# Reviewing a nanobody against ribosomal protein bS6

The only tryptophan in this target sits on a beta strand at the binding site, on a surface it shares with acidic, basic and small hydrophobic side chains. The target is bS6 from Bacillota, a protein of the small ribosomal subunit, and the binder is a nanobody (VHH). All structures and binding outcomes here are computational estimates, and none has been measured.

Target sequence: MRNYELLYIVKPTLDDEAREATLNKIKDIITSANGEVGEVDVWGSRKLAYPIQKFRDGVYTLVNFKADVDFPKELDRRLKIAEDVIRHVIVAQDEK

Starting nanobody: EVQLVESGGGLVQAGGSLRLSCVASGITESLKAMAWYRQPPGNERDWVATIVRTWTKYADSVKGRFTVSRDNAKNTLYLQMNSLEPEDTATYYCWDMKRNIWGQGTLVTVSS

Predicted structure:
């Protein structure tokens, strides 16, 4: 099992309930793959770090998790098709 | 209480190079998610580059010419700018994405 960070951004138009539902879906994806969800840090609304034509802002959330080395590819695939997630990046935290 | 201070701007001829620095003060944790923006005279701030730990991404207009990096021991973010063009003239700002804090900017002027 390795340590990872997921930084994801959801549409600024989501209400609190929809944002929580998205987070819970992400947690379920991780735990269903026998991963462990660590600290969740909601940063809030701010500019997109890099633009997409549809949105200039989004709500940022950082999720620490542990998972097998093959799992981040599956999480990446699931997030690419998630309707409410407009950006994401997964970075390994390797022991440094 | 966290502050970001950009430096390294100045006047440079087209084709030249500059390295900008962004020093973070008032923090004890590494800079994980940072970005560079620039504001050309009379225009809006435009995105330049982003770094999240080891992941980087660049605006198309600067890709291949600019490189973002950081030195966590010094809490410093860098922007290496090569093959500068007059269109790169702008005030350059660093942004701490998590803390939502901006620096005051450093002016880069590229003459033809």
């Amino acid at each position: 099992m390795r340590n990872y960070e997921l930084l994801y951004i959801v549409k600024p138009t989501l209400d609190d309930e929809a944002r929580e539902a998205t987070l819970n879906k992400i947690k379920d994806i991780i735990t269903s793959a026998n991963g462990e969800v660590g600290e969740v840090d909601v940063w809030g609304s701010r500019k997109l770090a890099y633009p997409i034509q549809k949105f200039r802002d989004g709500v940022y959330t950082l999720v620490n998790f542990k998972a097998d080395v093959d799992f981040p590819k599956e999480l990446d695939r699931r997030l690419k098709i998630a309707e409410d997630v407009i950006r994401h990046v997964i970075v390994a935290q390797d022991e440094k | 209480e966290v502050q970001l201070v950009e430096s390294g701007g100045g006047l440079v001829q087209a084709g030249g190079s500059l390295r900008l620095s962004c020093v973070a003060s008032g923090i004890t944790e590494s800079l994980k998610a940072m970005a560079w923006y620039r504001q050309p005279p009379g225009n809006e701030r435009d995105w330049v580059a982003t770094i999240v730990r080891t992941w980087t991404k660049y605006a198309d207009s600067v890709k291949g010419r600019f490189t973002v990096s950081r030195d966590n021991a010094k809490n410093t973010l860098y922007l290496q700018m090569n093959s500068l063009e007059p269109e790169d003239t702008a005030t350059y700002y660093c942004w701490d994405m998590k803390r939502n804090i901006w620096g005051q900017g450093t002016l880069v002027t590229v003459s033809s």

Numbering is sequential along each chain and follows no antibody scheme. At the start, the binder's CDR1 meets target E5 and W43, CDR2 covers target E5, V89, V91 and Q93, and CDR3 reaches target D41, W43, R46 and K47. Framework residues lie against the target loop from L48 to Y50. Every swap is in the binder, and each variant is built on the running best and compared with it.

## 1. A33H + W55L

A33H + W55L ranks better than the starting design. In CDR1, alanine only rests against target W43, while histidine keeps that contact and also hydrogen-bonds to target E5. In CDR2, tryptophan covers target V89 and V91, and the smaller leucine settles on V89. A ring that can serve both an aromatic and an acidic neighbour plausibly helps, though the swaps are not tested separately. Both carry forward.

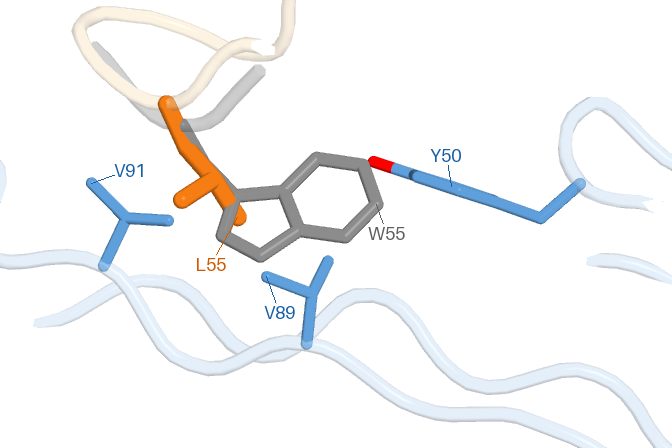
W55L beside target Y50, V89 and V91, with the old side chain gray, the new one orange and target residues blue. These views use one predicted model apiece and draw its polar contacts as dashes; only those that persist from model to model count as bonds in the text.

## 2. W95S + K98Q

This CDR3 pair, W95S + K98Q, is predicted to weaken binding. Tryptophan lies against target R46 and K47, whereas serine makes no lasting contact. Glutamine keeps the lysine's contact with target W43 and its backbone hydrogen bond to R46, but the salt bridge to target D41 becomes a neutral hydrogen bond. Lost packing, lost charge or both could be responsible.

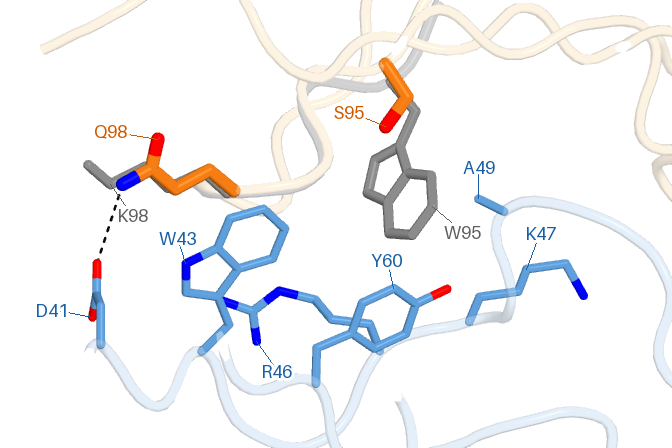
W95S and K98Q with target D41, W43, R46 and K47.

## 3. V52I + T54Q

V52I + T54Q outperforms the running best in silico. In CDR2, valine's contact with target V89 gives way to isoleucine's light brush across target E5, L7, Y50, V89 and V91. Threonine only grazes V91, while the longer glutamine hydrogen-bonds to the backbone of target A92. That bond is the clearest addition and may explain the gain. Both swaps join the running best.

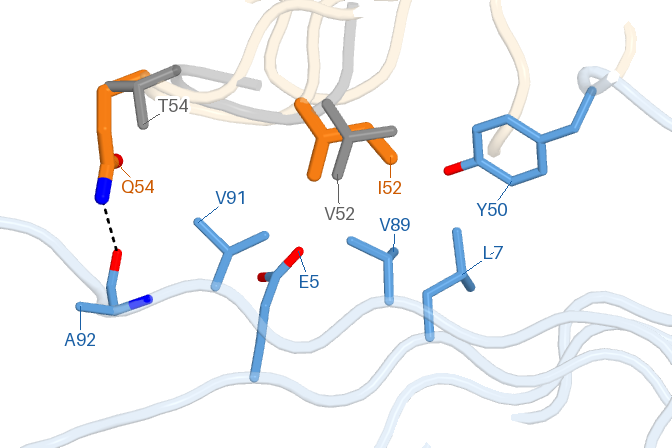
V52I and T54Q near target E5, L7, V89, V91 and A92.

## 4. I52Y + Q54W

With I52Y + Q54W, the design ranks lower. Tyrosine turns isoleucine's light touches into packing against target E5, L7, V89 and V91, and hydrogen-bonds to E5. Tryptophan lies against target Q93 and D94 but gives up the bond to the A92 backbone. The added bulk may not make up for that polar anchor.

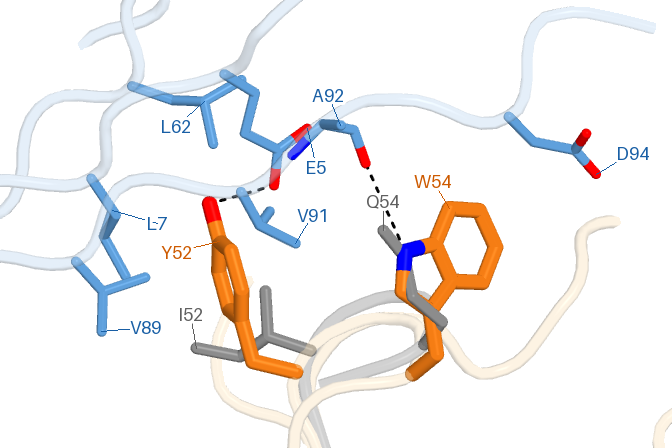
I52Y and Q54W among target E5, L7, V89, V91, A92 and D94.

## 5. M97W + K98W

M97W + K98W ranks far worse. Both original CDR3 residues hydrogen-bond through the backbone to target R46, with methionine also touching target A49 and lysine engaging D41 and W43. The variant cannot be placed reliably on the target, so its contacts are unknown. Adjacent tryptophans could crowd the loop, and neither offers D41 a positive charge.

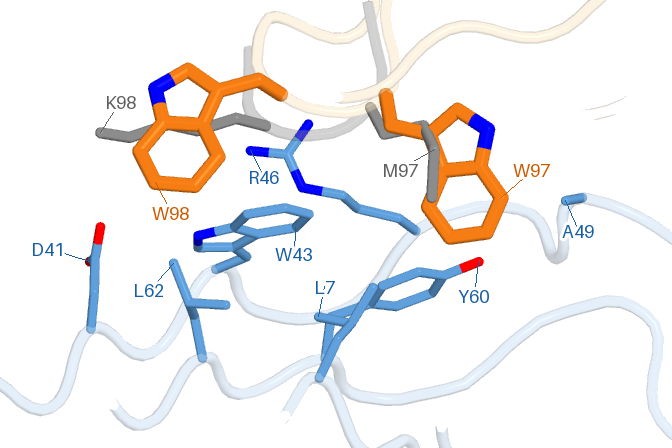
M97W and K98W with target D41, W43, R46 and A49.

## 6. L55S + N100I

L55S + N100I is expected to reduce affinity sharply. In the running best, the CDR2 leucine now sits against target V91 and the CDR3 asparagine against target R46. No dependable binding geometry emerges after the swaps. Serine offers a valine little nonpolar surface, and isoleucine removes a polar group beside an arginine, but the cause remains open.

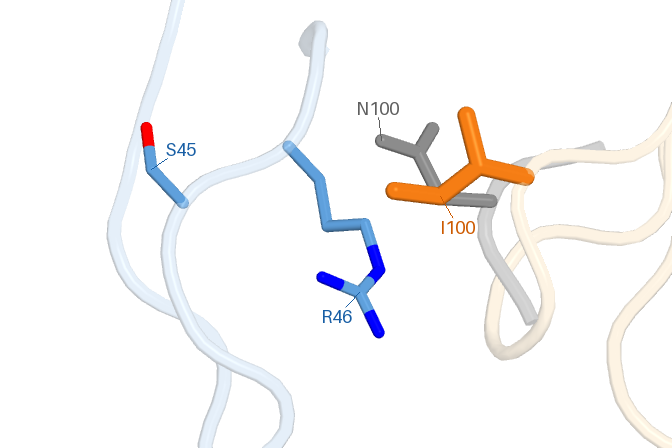
N100I next to target S45 and R46.

## 7. R53N + M97Q + K98W

The triple swap R53N + M97Q + K98W underperforms badly in silico. The CDR2 arginine forms a salt bridge with target E5 and leans on V91 and Q93, while binder M97 and K98 hold the stretch around target R46. The new complex is too uncertain to interpret. K98W also appears in variant 5, making it a suspect, though it never comes alone.

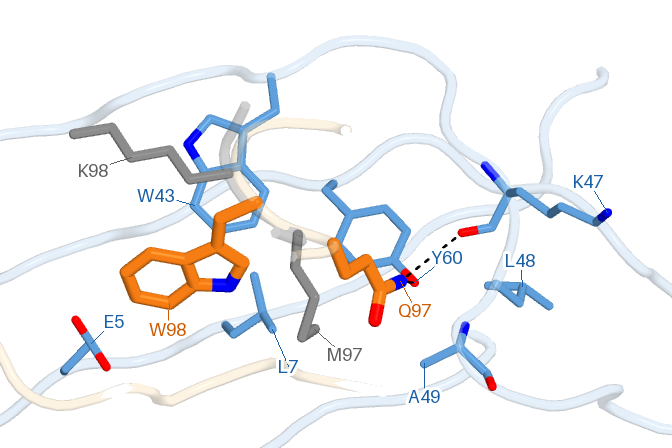
M97Q and K98W near target W43, K47, L48 and A49.

## 8. Q54V + M97E

Q54V + M97E ranks much lower. Valine cannot reproduce glutamine's side-chain hydrogen bonding, so the link to target A92 goes, leaving a faint touch on D94. Glutamate gains a salt bridge to target R87 but loses methionine's contact with A49 and backbone bond to R46. Binder W47 and T50 also lose contacts along the target's A49 to P51 loop. The new ion pair apparently does not repay the lost backbone bonds.

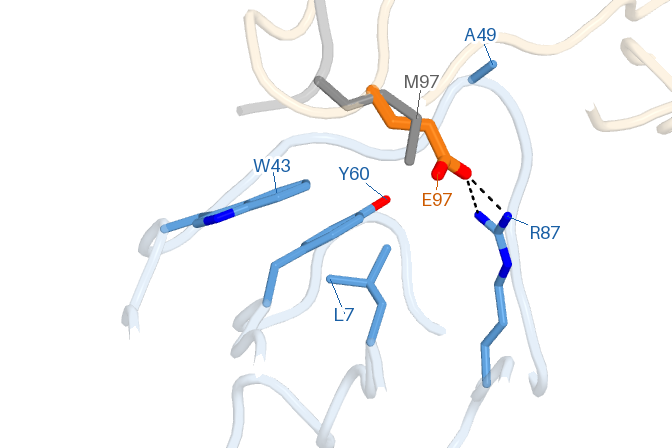
M97E with target W43, A49, Y60 and R87.

## 9. I52Y + L55V

Weaker binding is predicted for I52Y + L55V. Tyrosine again hydrogen-bonds to target E5 and presses on the L7, V89 and V91 patch that isoleucine only skims. Valine touches target V91 as leucine does, while binder W95 loses a contact with target A49. Binder Q54 is retained this time, so suspicion grows that tyrosine fits poorly, although the shorter valine may contribute.

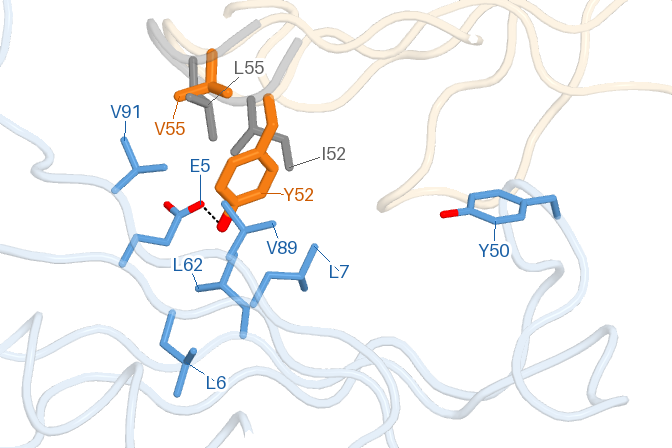
I52Y and L55V beside target E5, L7, V89 and V91.

## 10. L55N + K57N

L55N + K57N ranks worse. Asparagine at 55 still meets target V91, but presents a polar amide where leucine presents hydrocarbon. At 57, also in CDR2, lysine lies along target Y50, and the shorter asparagine finds no stable partner. Both swaps plausibly thin the nonpolar contact.

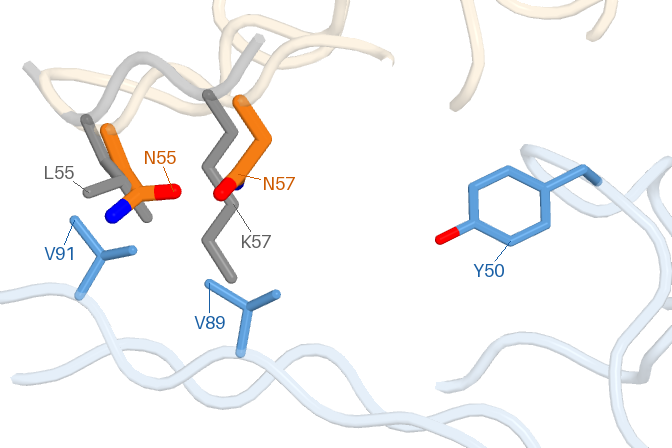
L55N and K57N facing target Y50, V89 and V91.

## 11. H33A + Q54T

Restoring two starting residues, H33A + Q54T, is predicted to weaken binding greatly. It removes the histidine that links target E5 and W43, along with the glutamine that bonds to the A92 backbone. The model no longer settles on a trustworthy arrangement. At least one of these residues appears important to the running best, but their shares cannot be separated.

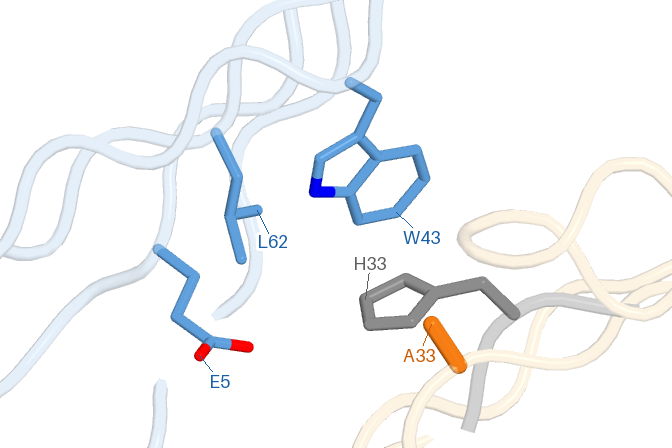
H33A with target E5, W43 and L62.

## 12. I52W + R53H

I52W + R53H ranks far lower. Tryptophan replaces isoleucine's glancing contacts with packing against target L7 and V89 and a hydrogen bond to E5. Histidine stays against target E5 and V91, but trades arginine's salt bridge for a hydrogen bond and no longer reaches Q93. Binder T50 also leaves target Y50. As with tyrosine, a large ring at 52 may be hard to accommodate.

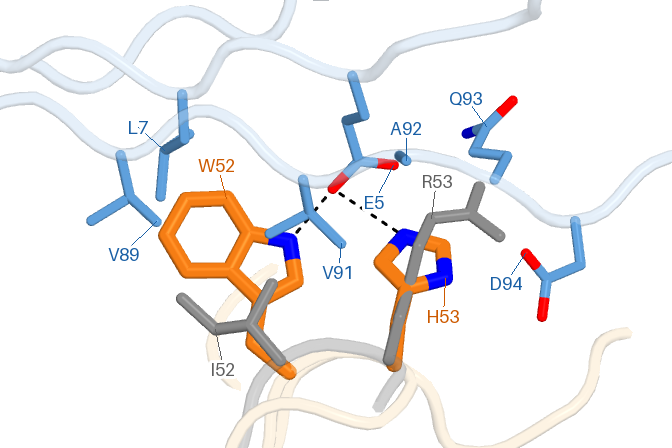
I52W and R53H near target E5, L7, V89, V91 and Q93.

## 13. L55T + K98T

A large drop in affinity is expected from L55T + K98T. Leucine covers target V91, and lysine spans target W43 and D41. Threonine is shorter than either and uncharged, so it probably fills neither role well. That remains a chemical inference, since the variant yields no reliable bound structure.

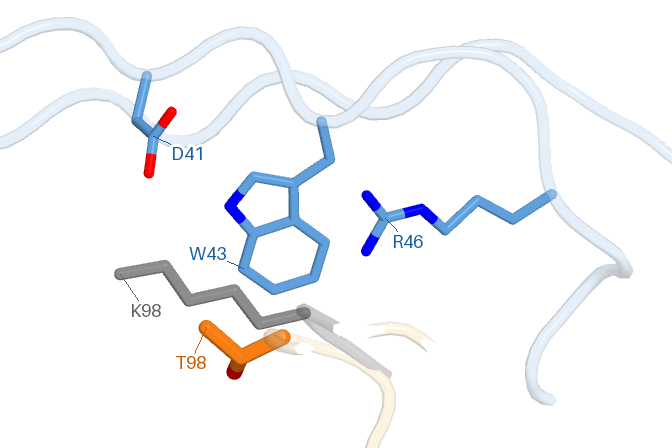
K98T beside target D41, W43 and R46.

## 14. I52L + R53K + L55I

The conservative set I52L + R53K + L55I ranks far worse. Leucine at 52 sits more firmly against target V89 and V91, and isoleucine at 55 keeps the V91 contact. Lysine preserves the salt bridge to target E5 but loses arginine's contacts with V91 and Q93. The binder W47 and T50 contacts lost in variant 8 disappear again. These modest changes do not clearly explain so large a fall.

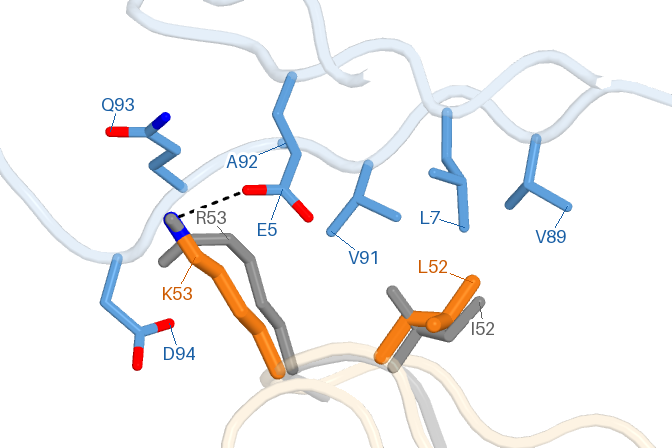
I52L and R53K with target E5, V89, V91 and Q93.

## 15. R53I + K57F + K98R

R53I + K57F + K98R is expected to enhance affinity. Isoleucine gives up the salt bridge to target E5 and the Q93 contact, yet still fits against E5 and V91. Phenylalanine meets target V89, where lysine meets Y50. Arginine at 98 keeps lysine's contacts and extends its salt bridging from target D41 to E39, and binder M97 gains contact with target W43.

Wider charge pairing and nonpolar cover for the valines are plausible reasons, though no swap is isolated. The same binder W47 and T50 contacts vanish here too, so their loss alone is unlikely to explain variants 8 and 14. All three swaps carry forward.

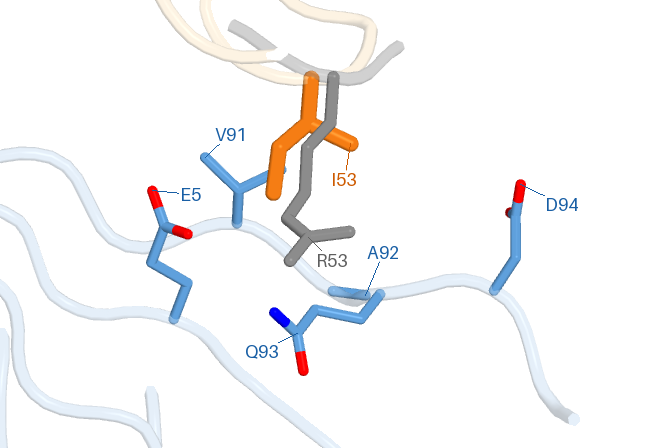
R53I near target E5, V91, A92 and Q93.

## 16. I52Q + R98K + N100D

I52Q + R98K + N100D falls far short of the running best in silico. Glutamine hydrogen-bonds to target E5 and lies against L7, V89 and V91, which isoleucine touches lightly. Lysine keeps the bridge to target D41 but loses E39. Aspartate, like asparagine, rests against target R46 without a salt bridge, and binder M97 parts from target W43. A weaker CDR3 grip may matter, as may a polar amide on a hydrophobic patch.

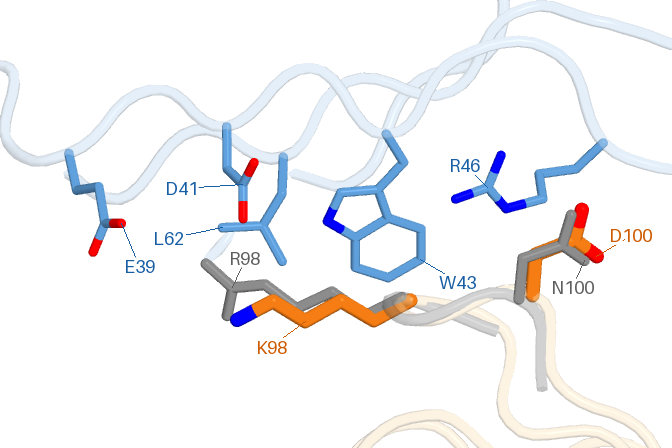
R98K and N100D with target E39, D41, W43 and R46.

## 17. L55Y + N100D

For L55Y + N100D, the ranking is much worse. Tyrosine keeps leucine's contact with target V91, aspartate keeps asparagine's with target R46, and binder I52 moves onto V91. However, binder R98 loses its bridge to target E39, and M97 again leaves target W43. N100D is shared with variant 16, which suggests that its negative charge unsettles CDR3.

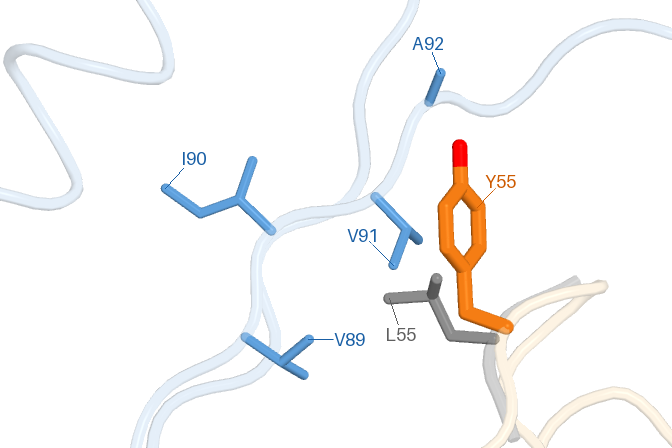
L55Y beside target V89, I90, V91 and A92.

## 18. I53E + L55I

I53E + L55I is predicted to weaken binding substantially. Glutamate retains the contact with target V91 and adds a hydrogen bond to Q93, but puts a negative charge close to target E5, where isoleucine is neutral. Position 55 touches V91 before and after. Repulsion is the likeliest explanation, although L55I also features in the poorly ranked variant 14.

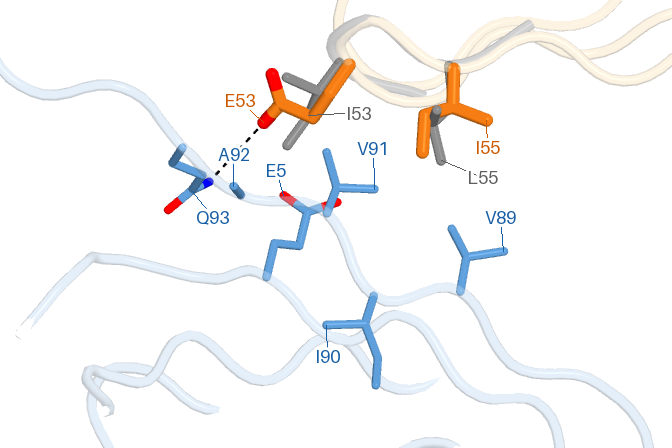
I53E and L55I with target E5, V89, V91 and Q93.

## The final design

Variant 15 is the overall best, carrying A33H + V52I + R53I + T54Q + W55L + K57F + K98R. It ranks far better than the start, and its interface is predicted with confidence.

Final nanobody: EVQLVESGGGLVQAGGSLRLSCVASGITESLKHMAWYRQPPGNERDWVATIIIQLTFYADSVKGRFTVSRDNAKNTLYLQMNSLEPEDTATYYCWDMRRNIWGQGTLVTVSS

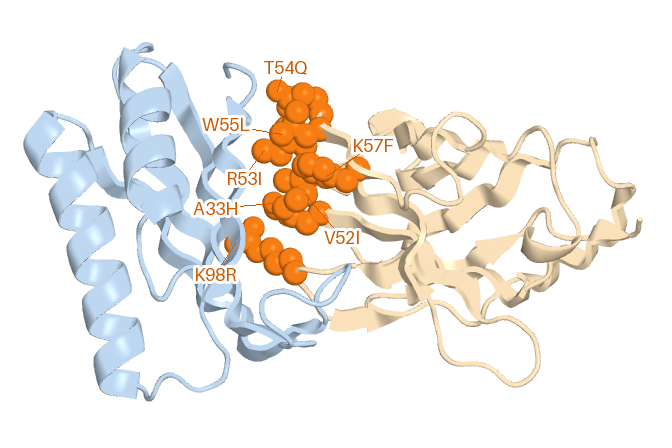
The final complex, with the target pale blue, the binder pale orange and side chains that differ from the start as orange spheres.

## What this target wants

Around target W43, the predictions favor a long, positive side chain at binder 98, with arginine reaching both E39 and D41. They also favor histidine at 33, linking target E5 and W43, and an intact CDR3 backbone hold on target R46 through positions 97 and 98. Binder W95 and N100 lie against R46, and framework W47 against target A49 and Y50.

Over target V89 and V91, the preferred surface is nonpolar and particular in shape: isoleucine at binder 52 and 53, leucine at 55 and phenylalanine at 57. Glutamine at 54 adds a hydrogen bond to the target A92 backbone. A salt bridge from 53 to target E5 appears dispensable.

The predictions discourage acids at binder 53, 97 and 100, neutral residues at 98, small polar residues at 55, and large rings or glutamine at 52, even when they add a hydrogen bond. Because swaps always come in groups, these preferences are best supported in combination, and all await experiment.